The target was a bacterial cytidine deaminase, an enzyme that converts cytidine to uridine. Its site comprised an alanine-rich helix and a neighbouring strand, a largely nonpolar surface interspersed with charged residues.

Target sequence: MTDFDKQALLDAASAARGSAYAPYSKFRVGAALLARDGRVFLGANVENAAYGSTICAERVALPAAVVAGARDFVALAVVGDGDGPVTPCGACRQVLFEFCPQLIVLAGGADGSSRRYLLGADLLPDGFGPIRLNEGQ

Starting binder, a nanobody: EVQLVESGGGVVQPGGSLRLSCAASGSVSNIYAWYWYRQAAGIERELIATILSDGGTNYVDSVKGRFTISRDNSENTMYLQMNSLRAEDTGLYYCAALIRYGSYYPFYWGQGTLVTVSS

Modelled complex:
């Protein structure tokens, strides 16, 4: 059982772009994070005039989920403006890896295209997380 | 328990018009986004229109200029005005809603309403 509707998650992430604050780049990104209990948490990028203070859509969705008590995740959809799939940045990959190295990542574009990844296997191979920290590595 | 019910489907000639409705009932608090999908025989379900709580809309190219999505927040109802209908618009039309419950957003599906465009 894939156990979730991949296209619905992408469509939720796409809708979340409408909540973005992106006056500087004009490039909106939406995220939809699916917890194992079925809850979906949304995020959208929040830019800052000090560009380094920008918060990515994924880093809006994940903390909201954690504060709501969700720690066990199944999938993340990320959709950006423009053509072609948008994948999480390196910082977002690490933040997601902390909670779910096996996370399914669905990357989409405004053109309706999408691509499926596994976070640990495809996007952050040999990543560092709690298991490796506890093992003394 | 939230339920979405579509209505307004039927048989219409090419070039005709139909207005679909989708009403949400149950413990509905804050609908973040409404969606219309359609499914023709033998084809995967296709998103055709989206409307957000701020009124922002998006359409797939094949319906732009012919279909208009709208919402009435006071009645928890969404509409799809379909004009200039073509045979290729025939299919089962589903509404869906992304509803905000505090910090999370469950996705709900309707049962579908059939639209047939034929002479």
């Amino acid at each position: 059982m894939t156990d979730f509707d991949k296209q619905a998650l992408l469509d939720a992430a796409s809708a979340a772009r409408g909540s973005a604050y992106a006056p500087y780049s004009k490039f909106r990104v939406g995220a939809a994070l699916l917890a194992r209990d079925g809850r979906v948490f949304l995020g959208a990028n929040v830019e800052n005039a000090a560009y380094g203070s920008t918060i990515c859509a994924e880093r809006v969705a994940l903390p909201a989920a954690v504060v709501a008590g969700a720690r066990d995740f199944v999938a993340l959809a990320v959709v950006g403006d423009g053509d072609g799939p948008v994948t999480p940045c390196g910082a977002c990959r690490q933040v997601l890896f902390e909670f779910c190295p096996q996370l399914i990542v669905l990357a989409g574009g405004a053109d309706g295209s999408s691509r499926r990844y596994l976070l640990g296997a495809d996007l952050l191979p040999d990543g560092f997380g709690p298991i490796r920290l506890n093992e003394g590595q | 328990e939230v339920q979405l019910v579509e209505s307004g489907g039927g048989v219409v000639q090419p070039g005709g018009s139909l207005r679909l409705s989708c009403a949400a009932s149950g413990s509905v608090s804050n609908i973040y986004a409404w969606y219309w999908y359609r499914q023709a025989a033998g084809i995967e379900r296709e998103l055709i229109a989206t409307i957000l709580s701020d009124g922002g809309t998006n359409y797939v190219d094949s319906v732009k200029g012919r279909f208009t999505i709208s919402r009435d927040n006071s009645e928890n109802t969404m509409y799809l005005q379909m004009n200039s209908l073509r045979a290729e618009d025939t299919g089962l039309y589903y509404c869906a809603a992304l509803i905000r419950y505090g910090s999370y957003y469950p996705f709900y599906w309707g049962q579908g309403t059939l639209v047939t465009v034929s002479s």

All structures and effects on binding described here were computed rather than measured. Numbering is sequential along each chain and follows no antibody scheme. Each mutant was compared with its parent, the best design up to that point.

Initially, the nanobody's CDR1 and CDR2 loops and framework faced the helix, while CDR3 spanned helix and strand. The first mutant had arginine in place of Ser103 and lysine in place of Tyr104, both in CDR3. The serine had rested on target Phe41, and the tyrosine on target Arg39 and Phe41. The pair was predicted to weaken binding greatly, and no reliable complex emerged. Two positive charges near Arg39, or the loss of the aromatic ring, may have been responsible.

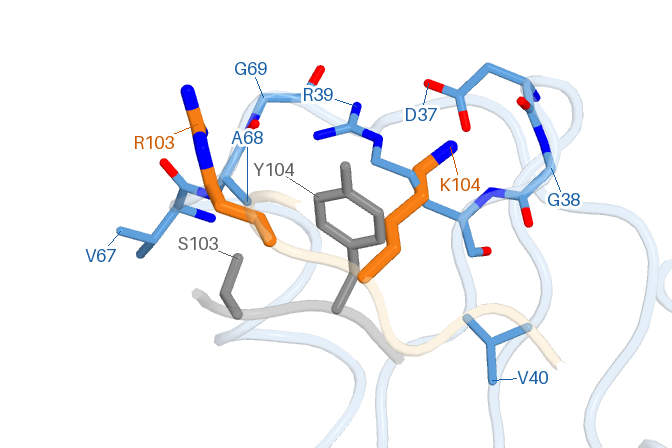
Arg103 and Lys104 overlaid on the parent's pose near target Arg39 and Ala68, with old side chains gray, new ones orange and target residues blue. The close-ups each come from a single predicted structure, whose polar contacts are dashed; only those that persist from model to model count as bonds in the text.

Aspartate in place of Tyr35 was combined with valine in place of Tyr105. In CDR1, Tyr35 had lain against target Asp11 and hydrogen-bonded to its backbone. In CDR3, Tyr105 had covered target Leu42 and made a backbone-to-backbone hydrogen bond with target Val40. This mutant ranked far lower. Its placement was uncertain, but it had lost two rings and put an acid where Asp11 might repel it.

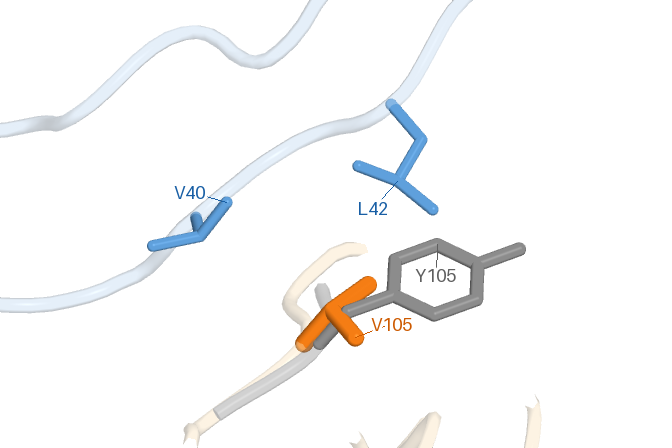
Valine in place of Tyr105, overlaid on the parent's pose beside target Val40 and Leu42.

Another CDR3 mutant carried isoleucine in place of Leu98, which had contacted target Ala12 and Leu42, and lysine in place of Ser103, next to target Phe41. It came out far behind in the prediction, without a dependable binding mode. The branching of isoleucine near the backbone, or the lysine's charge, could have disturbed the fit.

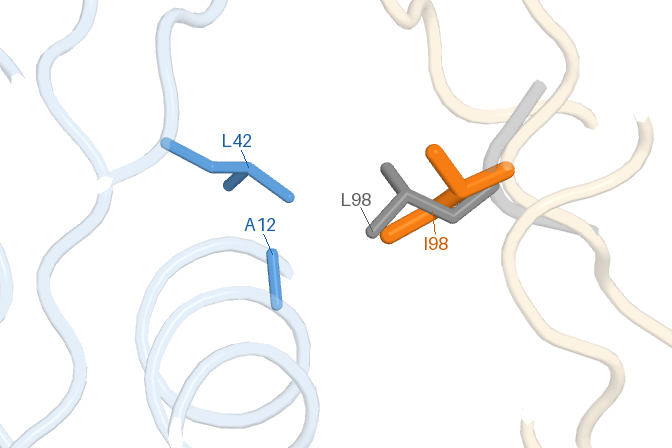
Isoleucine in place of Leu98, overlaid on the parent's pose beside target Ala12 and Leu42.

Next came histidine in place of Tyr32 and leucine in place of Tyr105. Both tyrosines had touched target Leu42, and Tyr32, in CDR1, had also covered target Ala15 and Ala16 and hydrogen-bonded to Ser19. Predicted binding was severely impaired. The new contacts could not be assigned, although smaller side chains plausibly left Leu42 poorly covered.

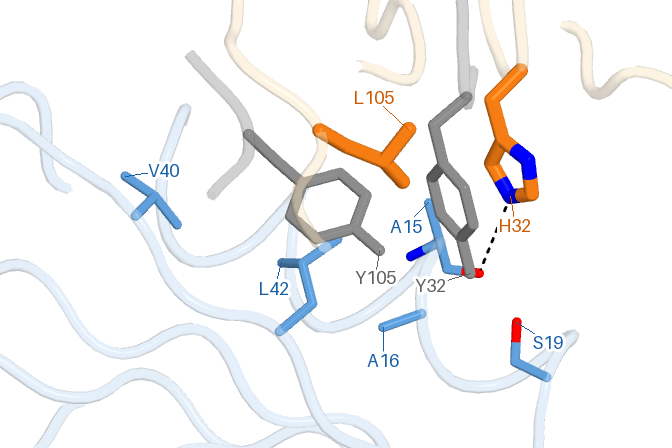
The new His32 and Leu105, with target Ala15, Ala16, Ser19, Val40 and Leu42.

Aspartate in place of Ser103 accompanied leucine in place of Phe107, altering CDR3 residues that had met target Phe41 and Ala8, respectively. The mutant ranked lower, and its orientation was unresolved. A carboxylate may have suited the face of Phe41 poorly, or leucine may have fallen short of the helix.

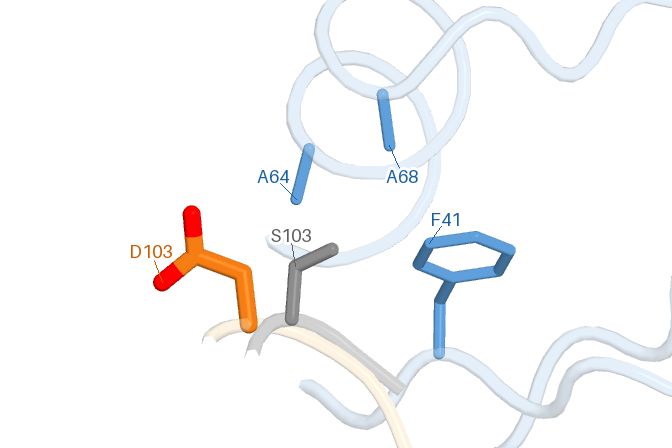
Aspartate in place of Ser103, with target Phe41, Ala64 and Ala68.

Isoleucine in place of Tyr32 was tested alone, at the contact with target Ala15, Ala16, Ser19 and Leu42. The mutation was predicted to weaken binding. Isoleucine kept only Leu42, and the nanobody shifted: Tyr35 and framework Tyr37 traded their hydrogen bonds with target Asp11 for bonds to the target's Ala8 backbone and Asp5, respectively. A flat ring apparently covered the helix alanines better than a short, branched chain.

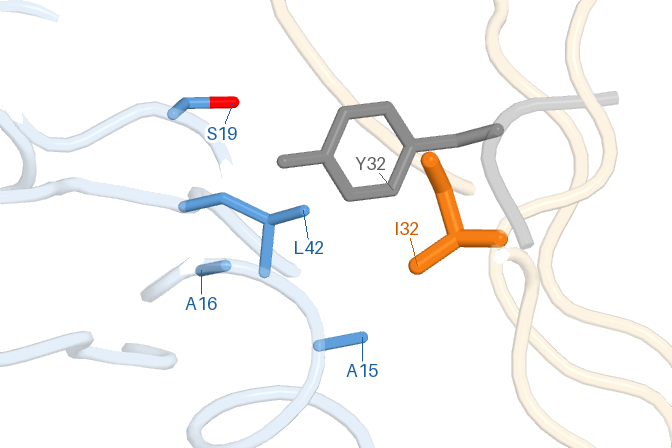
Isoleucine in place of Tyr32, with target Ala15, Ala16, Ser19 and Leu42.

The same contact was altered by phenylalanine in place of Tyr32, together with leucine in place of Ala33, which had only grazed target Ala15. This mutant came out ahead in the prediction and became the parent. Phe32 kept the nonpolar contacts without the bond to target Ser19, while Leu33 reached target Asp11, Ala12 and Ala15. The nanobody shifted, moving the Tyr35 hydrogen bond to the backbone of target Ala8 and breaking that between Tyr37 and target Asp11. Broader coverage of the helix may have helped, but neither mutation could be credited separately.

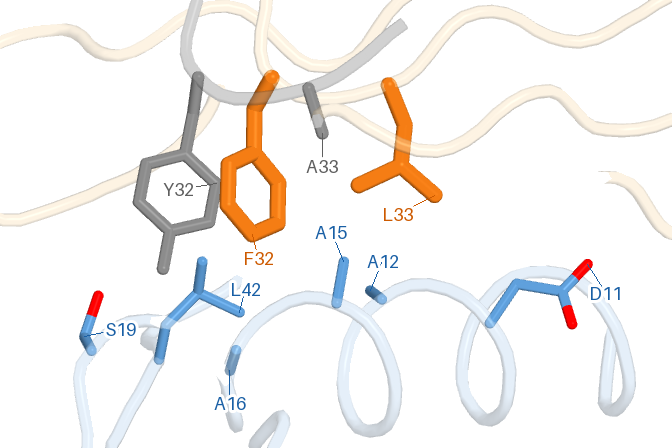
The new Phe32 and Leu33, with target Asp11, Ala12, Ala15, Ala16 and Leu42.

Aspartate in place of Ser53, a CDR2 residue at the fringe of target Ala15, was paired with arginine in place of Tyr104, which had lain on target Arg39 and Phe41. The result ranked far lower and gave no trustworthy structure. Repulsion between the arginines was one possible cause, and an acid beside a nonpolar patch another.

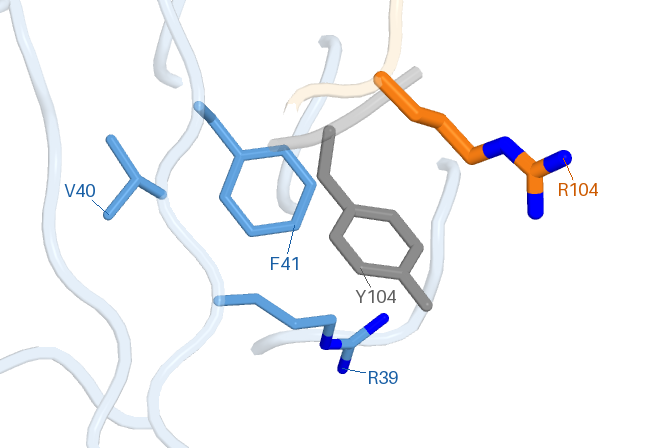
Arginine in place of Tyr104, overlaid on the parent's pose beside target Arg39, Val40 and Phe41.

A single mutation put methionine in place of Tyr105, the residue bonded to target Val40 and resting on Leu42. It was predicted to impair binding severely, leaving the nanobody's position in doubt. Since methionine has the same backbone groups, the tyrosine side chain evidently mattered, perhaps by holding the loop against the strand.

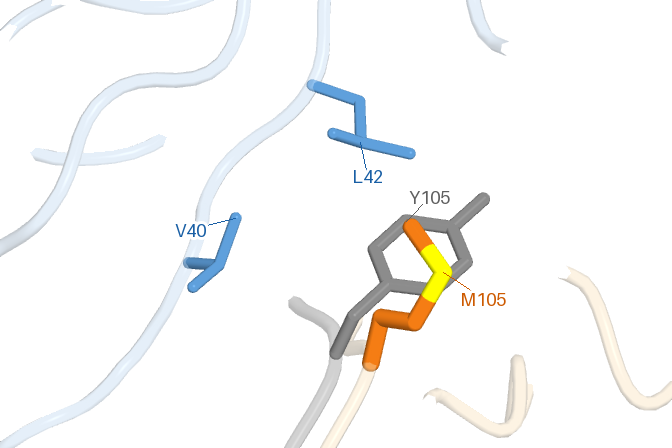
Methionine in place of Tyr105, overlaid on the parent's pose beside target Val40 and Leu42.

Tryptophan in place of Tyr105 changed that strand contact again, alongside methionine in place of Asn58, a CDR2 residue that had hydrogen-bonded to target Asp11. The mutant fell far behind in the prediction, with no well-defined interface. The larger ring may not have fitted, although methionine's inability to replace the asparagine's hydrogen bond could also have contributed.

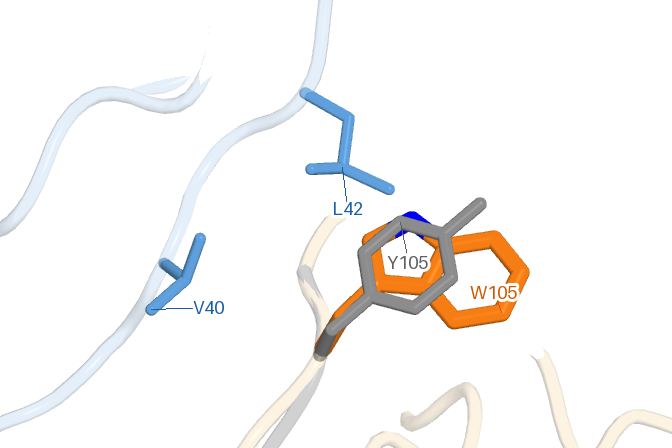
Tryptophan in place of Tyr105, with target Val40 and Leu42.

Histidine in place of Tyr35 was then joined by lysine in place of Tyr105. The former tyrosine had touched and hydrogen-bonded to target Ala8, and the latter had engaged target Val40 and Leu42. Predicted binding weakened sharply. No convincing arrangement was found, but a flexible, charged lysine seemed a poor substitute for a ring over Leu42.

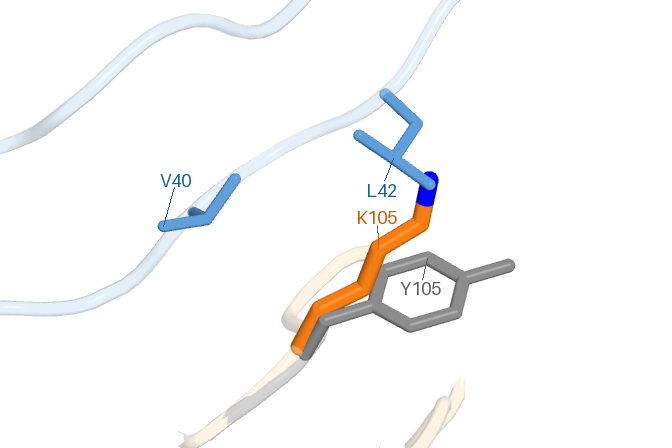
Lysine in place of Tyr105, overlaid on the parent's pose beside target Val40 and Leu42.

The next mutant had asparagine in place of Leu33, which had spanned target Asp11, Ala12 and Ala15, and tyrosine in place of Ser53, which had skimmed Ala15. It ranked far below the parent. Asn33 hydrogen-bonded to the backbone of Asp11, and Tyr53 settled against Ala15. Burying a polar amide or accommodating the bulky tyrosine may have cost more than these contacts returned.

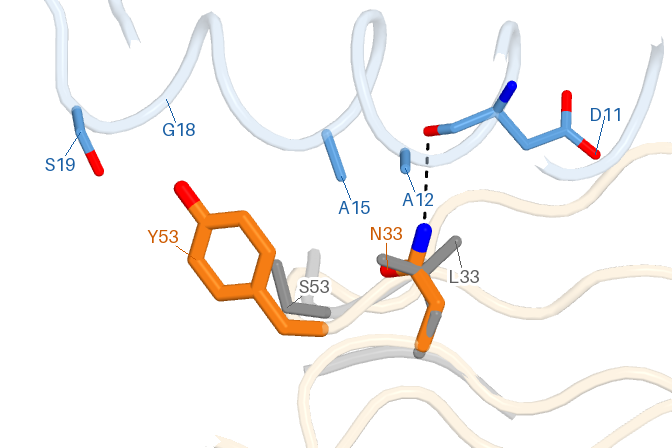
The new Asn33 and Tyr53, with target Asp11, Ala12, Ala15, Gly18 and Ser19.

Arginine in place of Pro106 changed a CDR3 residue that had made no consistent contact with the target. The mutation was predicted to strengthen binding and was carried forward. Arg106 hydrogen-bonded to the backbone of target Asp37, in a loop, despite the nearby positive charge of target Arg39. Binder Tyr35, Tyr105 and Phe107 gained packing against target Asp11, Val40 and Leu9, respectively, while Leu33 lost target Ala12 and Ala15. The new bond, perhaps aided by release of the proline's backbone constraint, seemed to outweigh any repulsion.

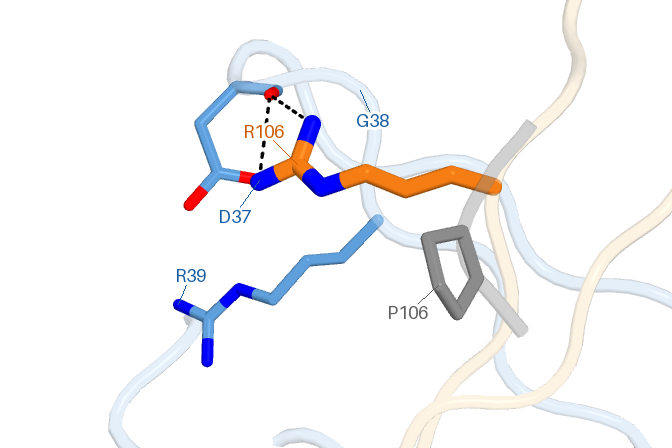
Arginine in place of Pro106, with target Asp37, Gly38 and Arg39.

This parent received methionine in place of Phe32, which had covered target Ala15 and Leu42, and histidine in place of Tyr35, which had lain on target Ala8 and Asp11. The mutant came out behind in the prediction. Both replacements kept those neighbours, but His35 lacked the tyrosine's hydrogen bond to the Ala8 backbone, and Tyr105 lost its packing against target Val40. The new side chains may have filled the space along the helix less well.

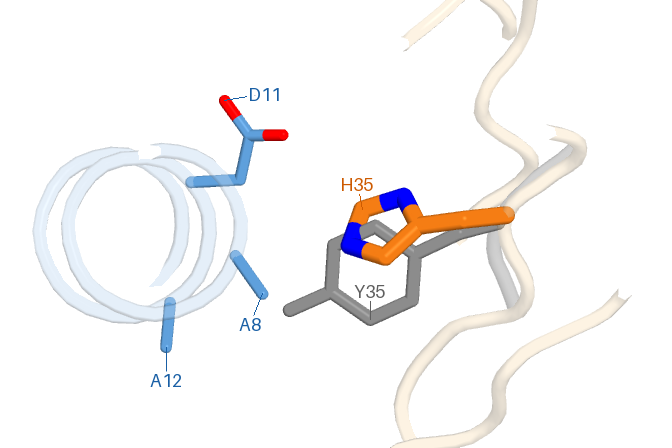
Histidine in place of Tyr35, with target Ala8, Asp11 and Ala12.

Lysine in place of Leu33, by then resting on target Asp11, was tried with glutamine in place of Tyr104, the partner of target Arg39 and Phe41. Together they were predicted to impair binding greatly. The geometry was too uncertain to establish any salt bridge to Asp11. Since glutamine is neutral, losing the ring at 104 may have been costly in itself, though Lys33 could equally have been at fault.

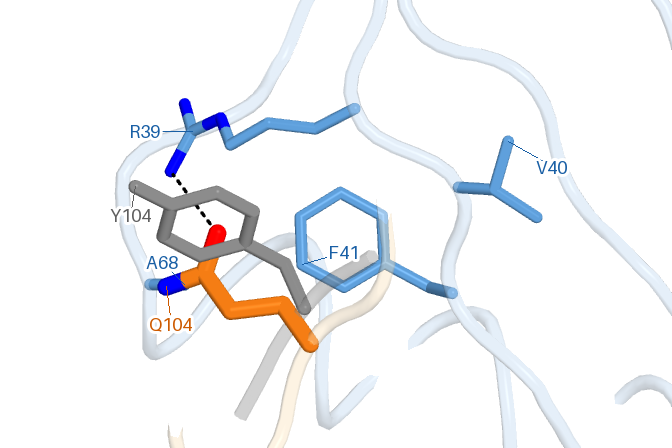
Glutamine in place of Tyr104, with target Arg39, Val40, Phe41 and Ala68.

Arginine in place of Leu98 and valine in place of Ser103 altered two contacts that had become marginal, the first with target Ala12 and Val40 and the second with target Phe41 and Ala68. The mutant ranked lower. Arg98 leaned on Ala12, Val103 remained peripheral, and binder Thr50 gained a hydrogen bond to target Asp11. Phe107, however, lost target Ala8 and Leu9, suggesting that the long arginine had displaced it.

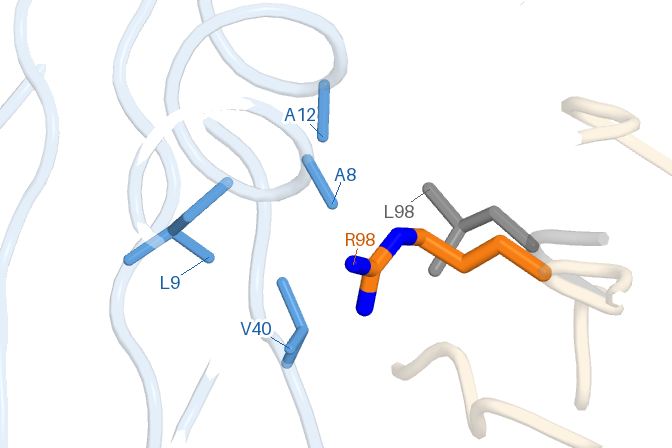
Arginine in place of Leu98, with target Ala8, Leu9, Ala12 and Val40.

Methionine in place of Phe107 was examined alone, where the ring had bridged target Ala8, Leu9 and Val40. Binding was predicted to weaken. Methionine retained only Ala8, presumably because a narrow chain could not cover helix and strand together.

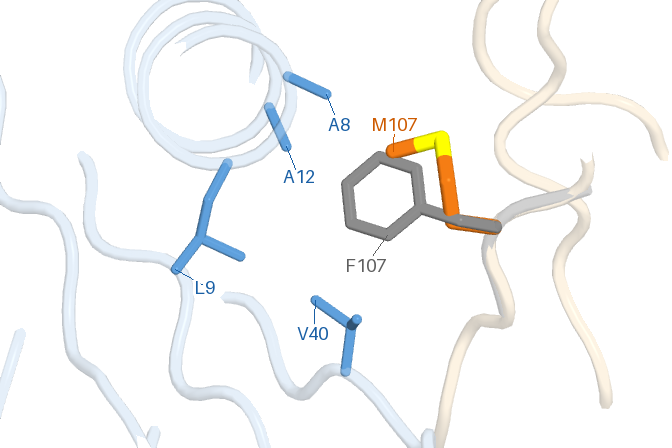
Methionine in place of Phe107, with target Ala8, Leu9, Ala12 and Val40.

Alanine in place of Leu33, a return to the starting residue, was combined with tryptophan in place of Tyr35. Both outgoing residues had touched target Asp11, and the tyrosine had also contacted and hydrogen-bonded to target Ala8. The mutant ranked higher, and both mutations were kept. Trp35 lay across target Asp11 and Ala12, while Ala33 merely brushed Ala15. Binder Tyr37 regained its hydrogen bond to Asp11, and Leu98 and Phe107 reached target Leu42 and Ala12, respectively. The small alanine may have made room for the indole, although the two mutations were not tested apart.

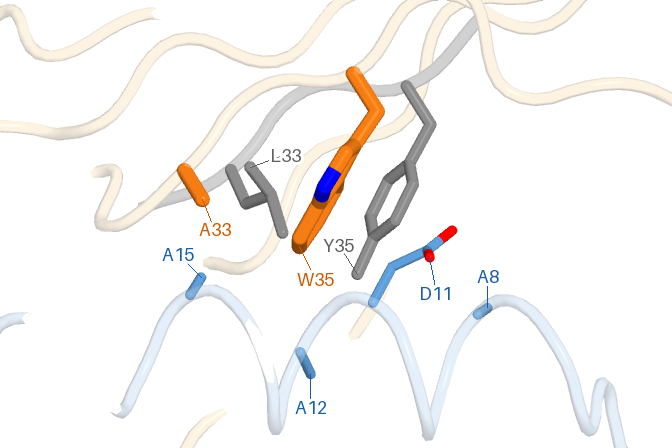
The new Trp35 and Ala33, with target Ala8, Asp11, Ala12 and Ala15.

That mutant was the best design overall, with a confidently predicted interface, and it ranked far above the start. Its net changes were phenylalanine in place of Tyr32, tryptophan in place of Tyr35 and arginine in place of Pro106.

Final sequence: EVQLVESGGGVVQPGGSLRLSCAASGSVSNIFAWWWYRQAAGIERELIATILSDGGTNYVDSVKGRFTISRDNSENTMYLQMNSLRAEDTGLYYCAALIRYGSYYRFYWGQGTLVTVSS

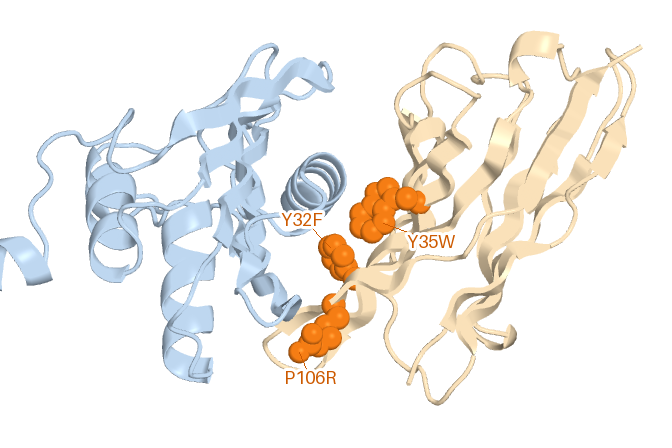
The whole final complex, with the target pale blue, the binder pale orange and side chains that differ from the start as orange spheres.

The predictions favored a binder that laid broad aromatic rings over the target's helix: Phe32 on target Ala15 and nearby Leu42, Trp35 on Asp11 and Ala12, and Phe107 across Ala8, Leu9, Ala12 and the strand's Val40. The tryptophan was favored together with a small residue at binder position 33, and Leu52 and Leu98 added nonpolar contacts. Along the strand, the preference was for tyrosine at 104, against target Arg39 and Phe41, and at 105, covering Leu42 and pairing with the Val40 backbone. Polar links ran from binder Tyr37 to target Asp11 and from Arg106 to the Asp37 backbone. In the framework, Arg45 formed a salt bridge with target Asp5, and Trp109 rested on Asp5 and Ala8.

The changes most clearly to avoid, because they were tested singly, were isoleucine at 32 and methionine at 105 or 107, each of which removed a ring. Paired mutations argued less directly against replacing Tyr104, against polar residues at 33, smaller ones at 35, and charges at 98 or 103. The only added charge that the predictions favored reached a target backbone group while leaving every aromatic side chain in place.